Q: What surface of the target, an SRPBCC domain-containing protein from the Bacteroidota/Chlorobiota group, does this nanobody cover?

Target: MADINHRITIKASAKKIYELIATKEGIQKWLTKEDGWKIKGKENLGDTLLFYFGENHHEMRVSKLETNKEVKWDCTVGHPEWIGTSVTFIIESKGDENILHFAHKGWTKQTNFFKQCNQVWEGSLIDIKNVVEAK

Starting nanobody: QVQLVESGGGLVQAEGSLRLSCLVSGDFLLYGTAGWYRQAPGKQREFVARIDYKGKITYADSVRGRFTISKDNSKKTLYLQMGSLQPEDTAVYYCRLSFMRAYWGQGTQVTVSS

Predicted starting complex, target first:
Amino acid sequence: MADINHRITIKASAKKIYELIATKEGIQKWLTKEDGWKIKGKENLGDTLLFYFGENHHEMRVSKLETNKEVKWDCTVGHPEWIGTSVTFIIESKGDENILHFAHKGWTKQTNFFKQCNQVWEGSLIDIKNVVEAK
Amino acid sequence: QVQLVESGGGLVQAEGSLRLSCLVSGDFLLYGTAGWYRQAPGKQREFVARIDYKGKITYADSVRGRFTISKDNSKKTLYLQMGSLQPEDTAVYYCRLSFMRAYWGQGTQVTVSS
């Protein structure tokens, strides 16, 4: 079992950070919109978000929502290496800043695809920071 | 870091052919949607062709039947075979990869003389 872990310090409120990771509109602000990348489904606890990339998609069940603190998605449909994994975002207050903790947990092996996703997720955290810190 | 390096641009006569290559670092070509865009002077960048990770291909109408996109995962290379080139195909051609985030090459100039 292997996990991807990243963290980034963000100079923005927990509420603004949470909105970017908990809502379809927020997620679309840091996820590319081109090449058929789009988000469908519902974002409430127990609902499924569908992350499209062309004609294929990942289905991510929203398994935890703690307002301004935590979002968790469980992958139920998609790339074989993603099925059974979970994605978590945890917001930790640190003075007048917040630390966003990211994990993509439960990989069976550290494959080349695992390593690619690790790099992509690191970049996505930077994208989230840039979006939320923009005026 | 994801790196995309285009090559194969140059000057060609109308009705000529040219093949562009894009070397993609790591294994990103295997799992991403890869494609070509172009930008002529004074115009917005426009879509040319893409191939998704399952092999589905889409072309812009302006190039359908004249251009062919392909990839070779073992060589980590995306290709654009351009035929029946016209002066309006003159542009900087960009390689693009998307997997949650978009990644772009630096571009290669294609100039089609009449």

A: It covers a hydrophobic patch, including target Trp37, Phe53, Phe113 and Val120, bordered by acidic Glu34, Asp35 and Asp127. All structures and outcomes here are computed, not measured. Numbering runs sequentially along each chain, and residues are the binder's unless assigned to the target.

Q: Arg50 and Arg96 form salt bridges with target Asp35, Arg96 also with target Glu34, and Lys54 hydrogen-bonds to target Asn56. How does Arg50Asn+Lys54Arg+Arg96Gly alter the interaction?

A: The predicted interaction is greatly diminished, with no reliable pose. Removing both arginines probably leaves the acidic loop without partners.

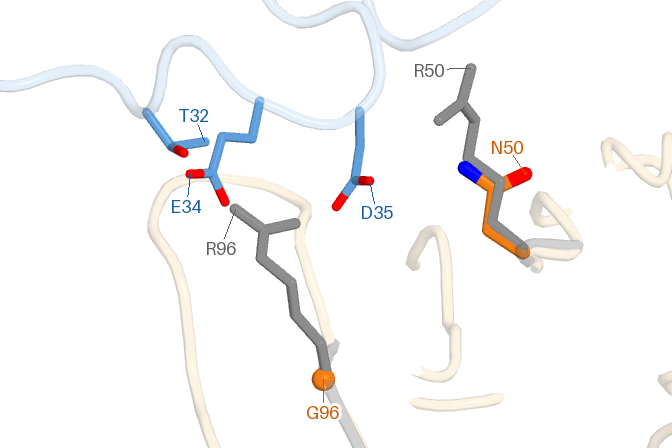
Arg96Gly and Arg50Asn overlaid on the earlier pose near target Glu34 and Asp35, with old side chains gray, new ones orange and target residues blue. These views use one predicted model apiece and draw its polar contacts as dashes; the text goes by what most predictions agree on, which may be fewer bonds.

Q: Tyr53 rests against target Phe53 and Asn56, and Phe99 against target Trp37, Phe113, Cys117 and Val120. True or false: Tyr53Arg+Phe99Trp strengthens binding.

A: False; predicted binding weakens. The new contacts are uncertain, and either edit could disturb the packing.

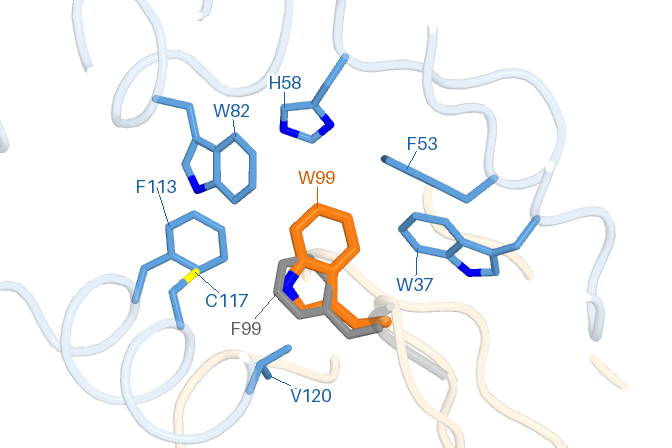
Phe99Trp among target Trp37, Phe113, Cys117 and Val120.

Q: Phe28 lies on target Gln116 and Val120, while Asp52 grazes target Glu55 and Asn56. Does Phe28Tyr+Asp52Asn bind better?

A: No, it is predicted to bind far worse. No clear pose emerges, and the old contacts don't explain so large a loss.

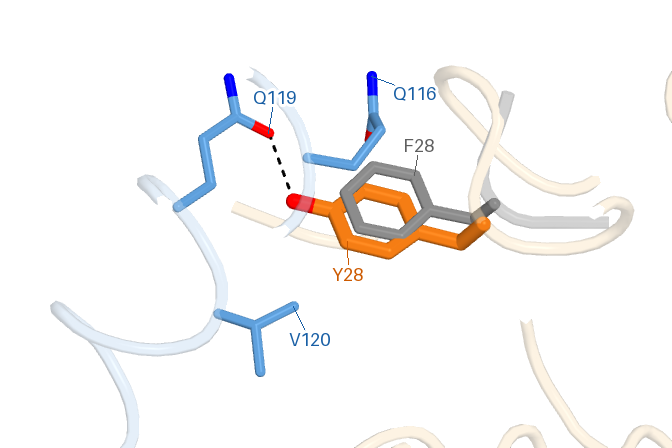
Phe28Tyr beside target Gln116, Gln119 and Val120.

Q: Would Tyr53Glu+Phe99Met, replacing the rings against target Phe53 and Phe113 respectively, make a stronger or weaker binder?

A: Neither; the prediction is comparable, so the start remains the current lead. Glu53 touches target Phe53 and hydrogen-bonds to target Asn56. Met99 retains target Phe113, Cys117 and Val120, suggesting that a flexible hydrophobic chain can stand in for the ring.

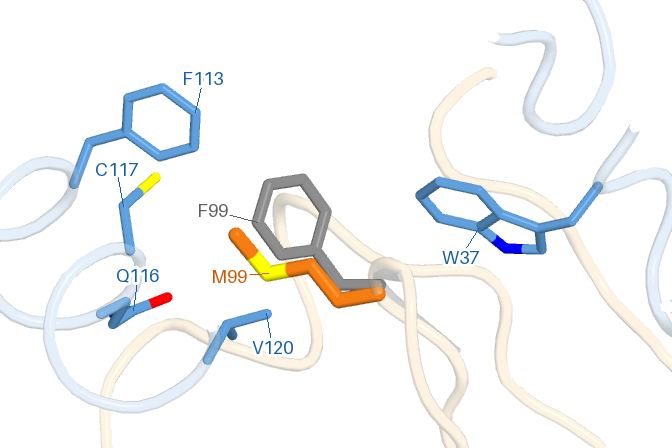
Phe99Met near target Trp37, Phe113, Cys117 and Val120.

Q: Tyr31 contacts target His79 and shares target Phe113 with Phe99. Which way does binding move with Tyr31Ser+Phe99Arg?

A: Sharply downward in the prediction, without a dependable pose. Burying arginine's charge in the hydrophobic patch is a plausible cost, though neither edit is isolated.

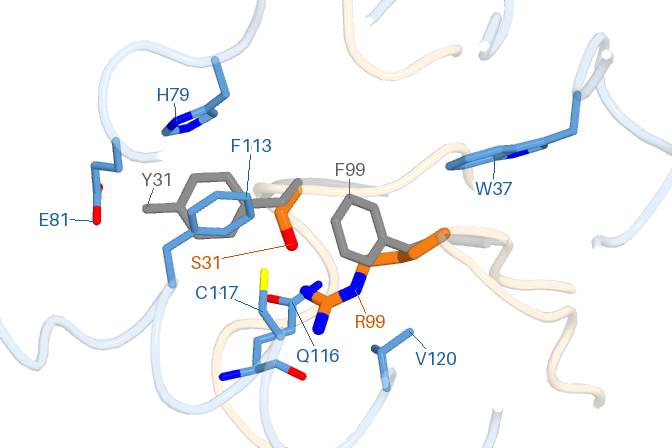
Phe99Arg and Tyr31Ser overlaid on the earlier pose near target Trp37, His79 and Phe113.

Q: Phe28's backbone hydrogen-bonds to target Gln116, and Lys54 bonds to target Asn56. What does Phe28Leu+Lys54Glu do to the interaction?

A: It leaves the modelled interaction about the same and isn't kept. Leu28 still covers target Gln116 and Val120, and Glu54 keeps its hydrogen bond, although Arg50's salt bridge disappears. Both edited positions seem to allow some variety.

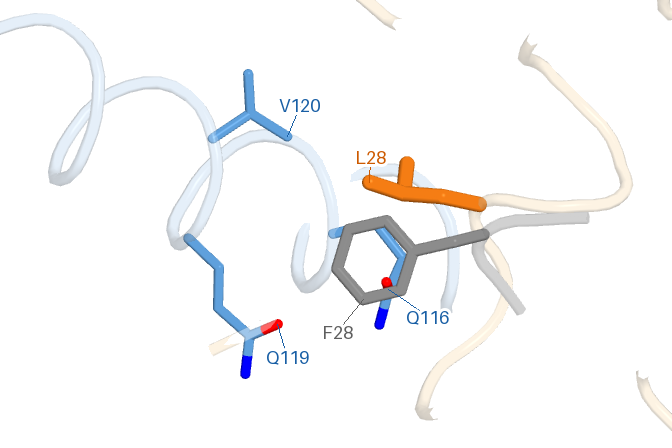
Phe28Leu beside target Gln116 and Val120.

Q: Ser98, in CDR3, hydrogen-bonds to target Asp35 and Trp37. Is it true that Ser98Asp strengthens binding?

A: No; computed binding gets weaker. The pose is unresolved, but a carboxylate here would probably repel target Asp35.

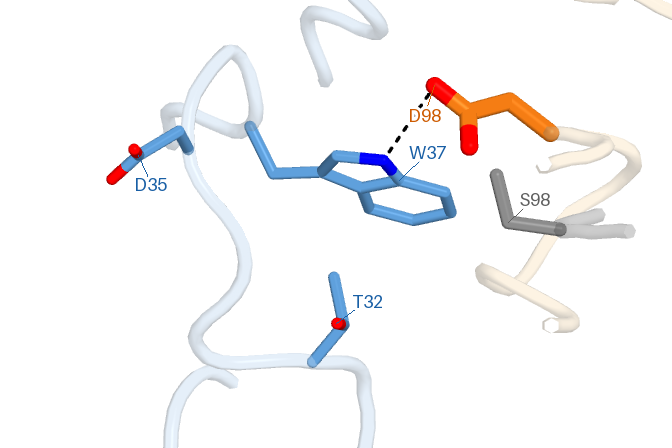
Ser98Asp near target Thr32, Asp35 and Trp37.

Q: Asp27 hydrogen-bonds to target Asn112, while Arg96 and Ser98 both engage target Asp35. Does Asp27Gln+Arg96His+Ser98Glu improve binding?

A: No, predicted binding is much worse, with no trustworthy placement. Losing a positive charge and adding a negative one beside the acidic loop may explain it.

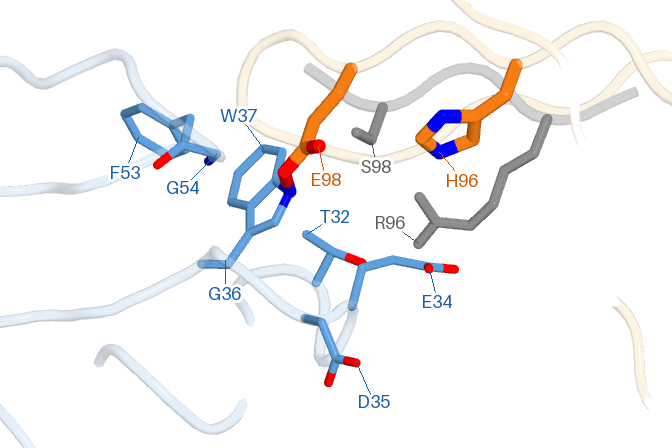
Ser98Glu and Arg96His near target Glu34, Asp35 and Trp37.

Q: Phe28 touches target Val120, Tyr53 touches target Phe53, and Lys56 pairs with target Glu55. Is Phe28Thr+Tyr53Thr+Lys56Tyr stronger or weaker?

A: Weaker, by prediction. Its contacts are unclear; the small threonines may cover less surface, and tyrosine cannot form the salt bridge.

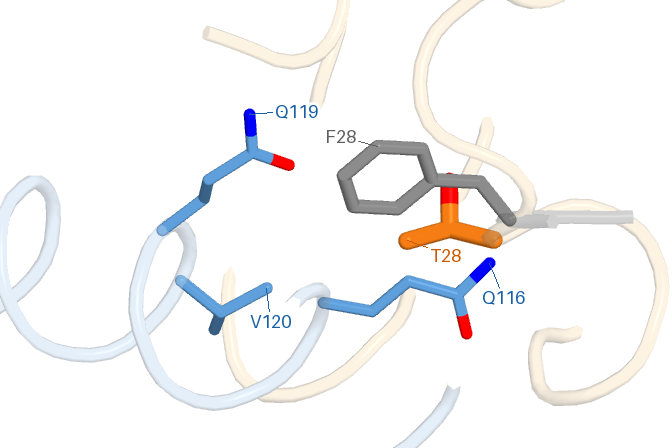
Phe28Thr beside target Gln116 and Val120.

Q: For Phe99Trp alone, replacing the ring against target Trp37 and Cys117, which direction does binding take?

A: Downward: expected binding deteriorates, and the pose is uncertain. The larger indole probably crowds this site, which could also account for the loss with Tyr53Arg+Phe99Trp.

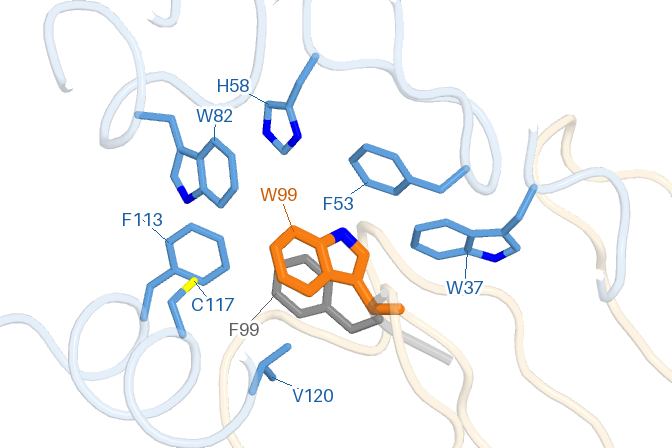
Phe99Trp among target Trp37, Trp82, Phe113 and Cys117.

Q: Thr33 sits against target Asp35, and Tyr103 just brushes target Val120. How does Thr33Leu+Tyr103Trp alter the interaction?

A: The predicted interaction is enhanced, making this the current lead. Leu33 reaches target Phe53 and Gly54, while Trp103 stays marginal. Asp52 gains a hydrogen bond to target Asn56, though Arg50 and Lys56 lose their salt bridges. Leucine's hydrophobic packing may help, but the edits aren't separated.

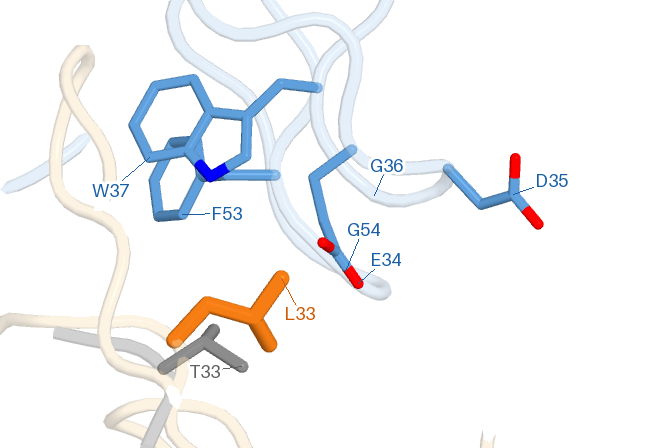
Thr33Leu near target Asp35, Phe53 and Gly54.

Q: Tyr31 now touches target His79, Phe113 and Gln116, and Leu33 and Tyr53 share target Phe53. True or false: Tyr31Trp+Leu33Ser+Tyr53Asn strengthens binding.

A: False; modelled binding gets far weaker, with no convincing pose. Smaller polar side chains may uncover target Phe53, and Trp31 may fit poorly.

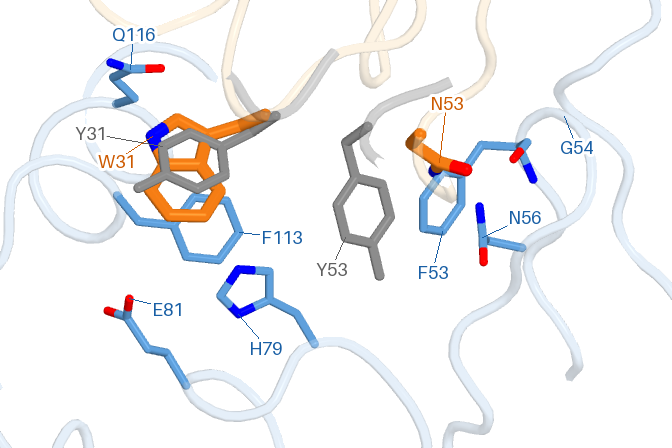
Tyr31Trp and Tyr53Asn overlaid on the earlier pose near target Phe53, His79 and Phe113.

Q: Tyr31 and Phe99 both meet target Phe113, and Ala102 skims target Thr32. Does Tyr31Asp+Phe99Pro+Ala102Tyr bind better?

A: No, it is expected to bind far worse. The arrangement is uncertain, but proline removes a central ring and could distort CDR3. The other edits' shares are unknown.

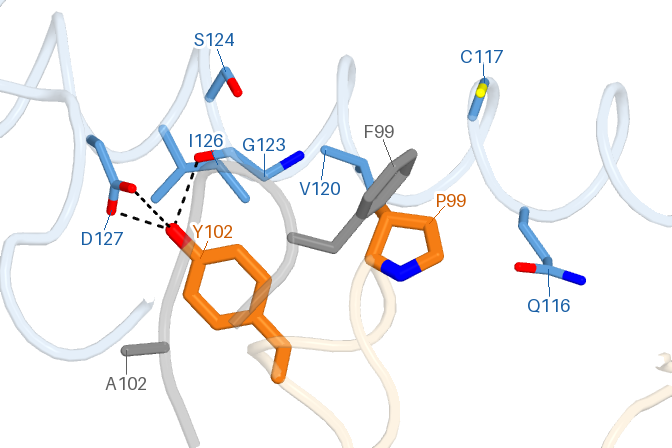
Phe99Pro and Ala102Tyr with target Cys117, Val120 and Asp127.

Q: Leu33 lies against target Phe53 and Gly54. Would Leu33Phe give a stronger or weaker binder?

A: Stronger in the prediction, and it becomes the current lead. Phe33 keeps those contacts and adds target Asp35 and Trp37, probably filling the space beside the target's rings more fully. Arg50 regains its salt bridge, while Phe28, Lys54 and Met100 lose some packing.

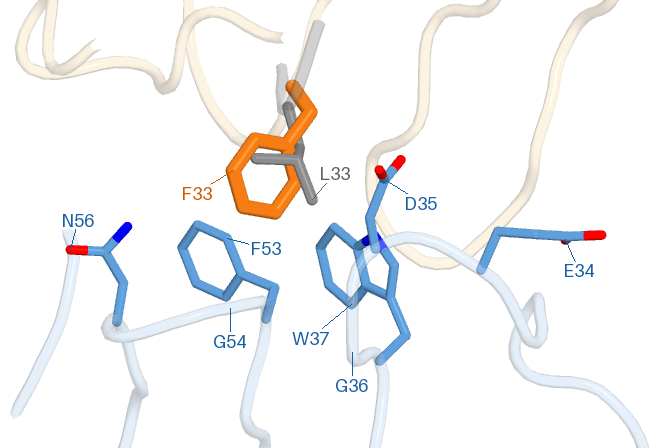
Leu33Phe among target Asp35, Trp37, Phe53 and Gly54.

Q: Phe99 occupies the hydrophobic patch, and Met100 contacts target Leu31, Val120 and Trp121. Which way does Phe99Leu+Met100Leu move binding?

A: Steeply downward, as computed, leaving no reliable pose. Leucine is hydrophobic too, so shape probably matters: its branched chain may fit one or both sites badly.

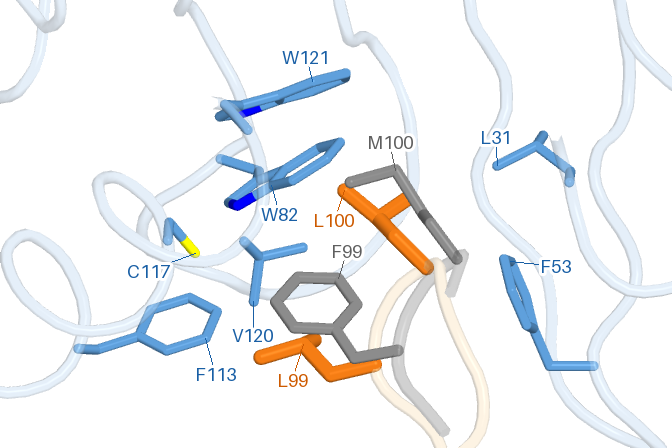
Met100Leu and Phe99Leu near target Leu31, Phe113, Val120 and Trp121.

Q: Arg96 pairs with target Glu34 and Asp35, and Arg101 with target Asp127. How does Arg96Ala+Arg101Gly affect the interaction?

A: The modelled interaction is greatly diminished. New contacts can't be assigned, but CDR3 presumably loses its charged anchors at the patch's edges.

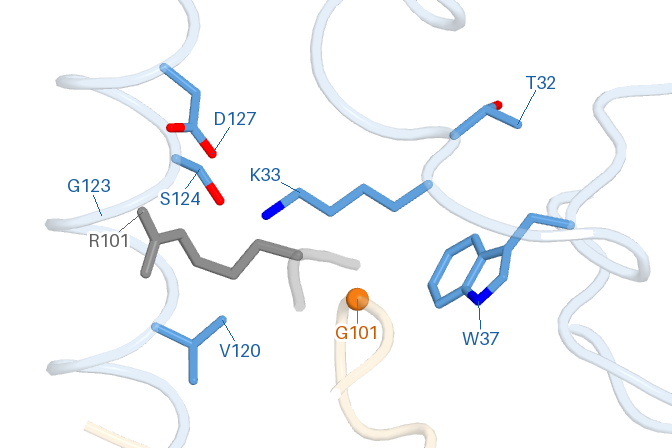
Arg101Gly near target Gly123, Ser124 and Asp127.

Q: In the current lead, Phe28 and Leu29 scarcely reach target Gln116, while Tyr31 contacts target Phe53, His58, His79 and Phe113. True or false: Phe28Tyr+Leu29Tyr+Tyr31Asp strengthens binding.

A: True, predicted binding improves, and these edits are kept. Tyr28 lies on target Gln116 and Val120, Tyr29 on target Asn112, and Asp31 on target Phe113. Tyr29 and Asp31 also make backbone hydrogen bonds to target Gln116, suggesting that CDR1 settles along the helix. No single edit can take the credit, and both Phe28Tyr and Tyr31Asp also appear in earlier designs that fare badly.

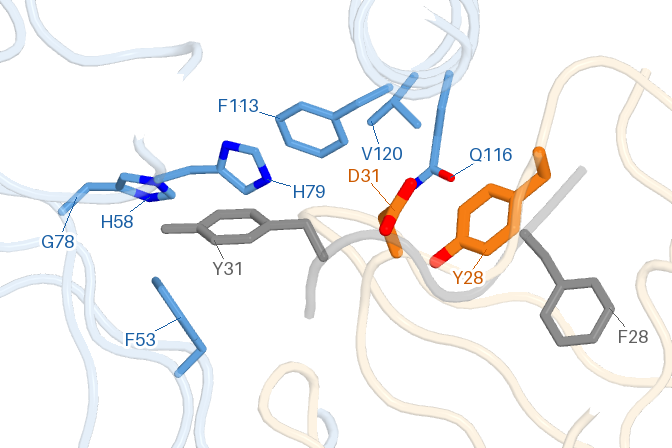
Tyr31Asp and Phe28Tyr near target His79, Phe113, Gln116 and Val120.

Q: Which design is best overall?

A: The one carrying Phe28Tyr+Leu29Tyr+Tyr31Asp+Thr33Phe+Tyr103Trp, which has a confidently modelled interface and is predicted to bind far better than the start.

Its sequence: QVQLVESGGGLVQAEGSLRLSCLVSGDYYLDGFAGWYRQAPGKQREFVARIDYKGKITYADSVRGRFTISKDNSKKTLYLQMGSLQPEDTAVYYCRLSFMRAWWGQGTQVTVSS

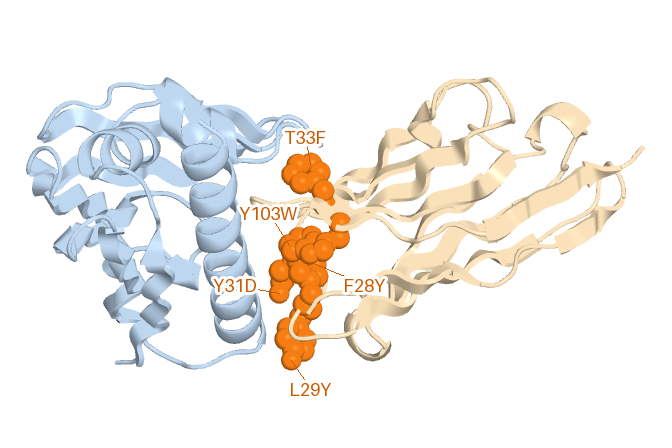
The final complex, with the target pale blue, the binder pale orange and side chains differing from the start as orange spheres.

Q: What does this target want from a binder?

A: The predictions favor a closely fitted hydrophobic center: Phe33 against target Trp37 and Phe53, with Phe99 and Met100 around target Val120. Phenylalanine at 33 is the only gain isolated by a single edit, and methionine appears tolerable at 99. Around that center, they favor Arg50, Arg96 and Arg101 facing the target's acids, a small neutral hydrogen-bonding residue at 98, and a CDR1 with Tyr28, Tyr29 and Asp31 meeting target Gln116.

They disfavor acids at 98 and tryptophan at 99. Combined edits also argue against arginine or proline at 99, leucines at both 99 and 100, small polar residues at both 33 and 53, and removing the salt-bridging arginines.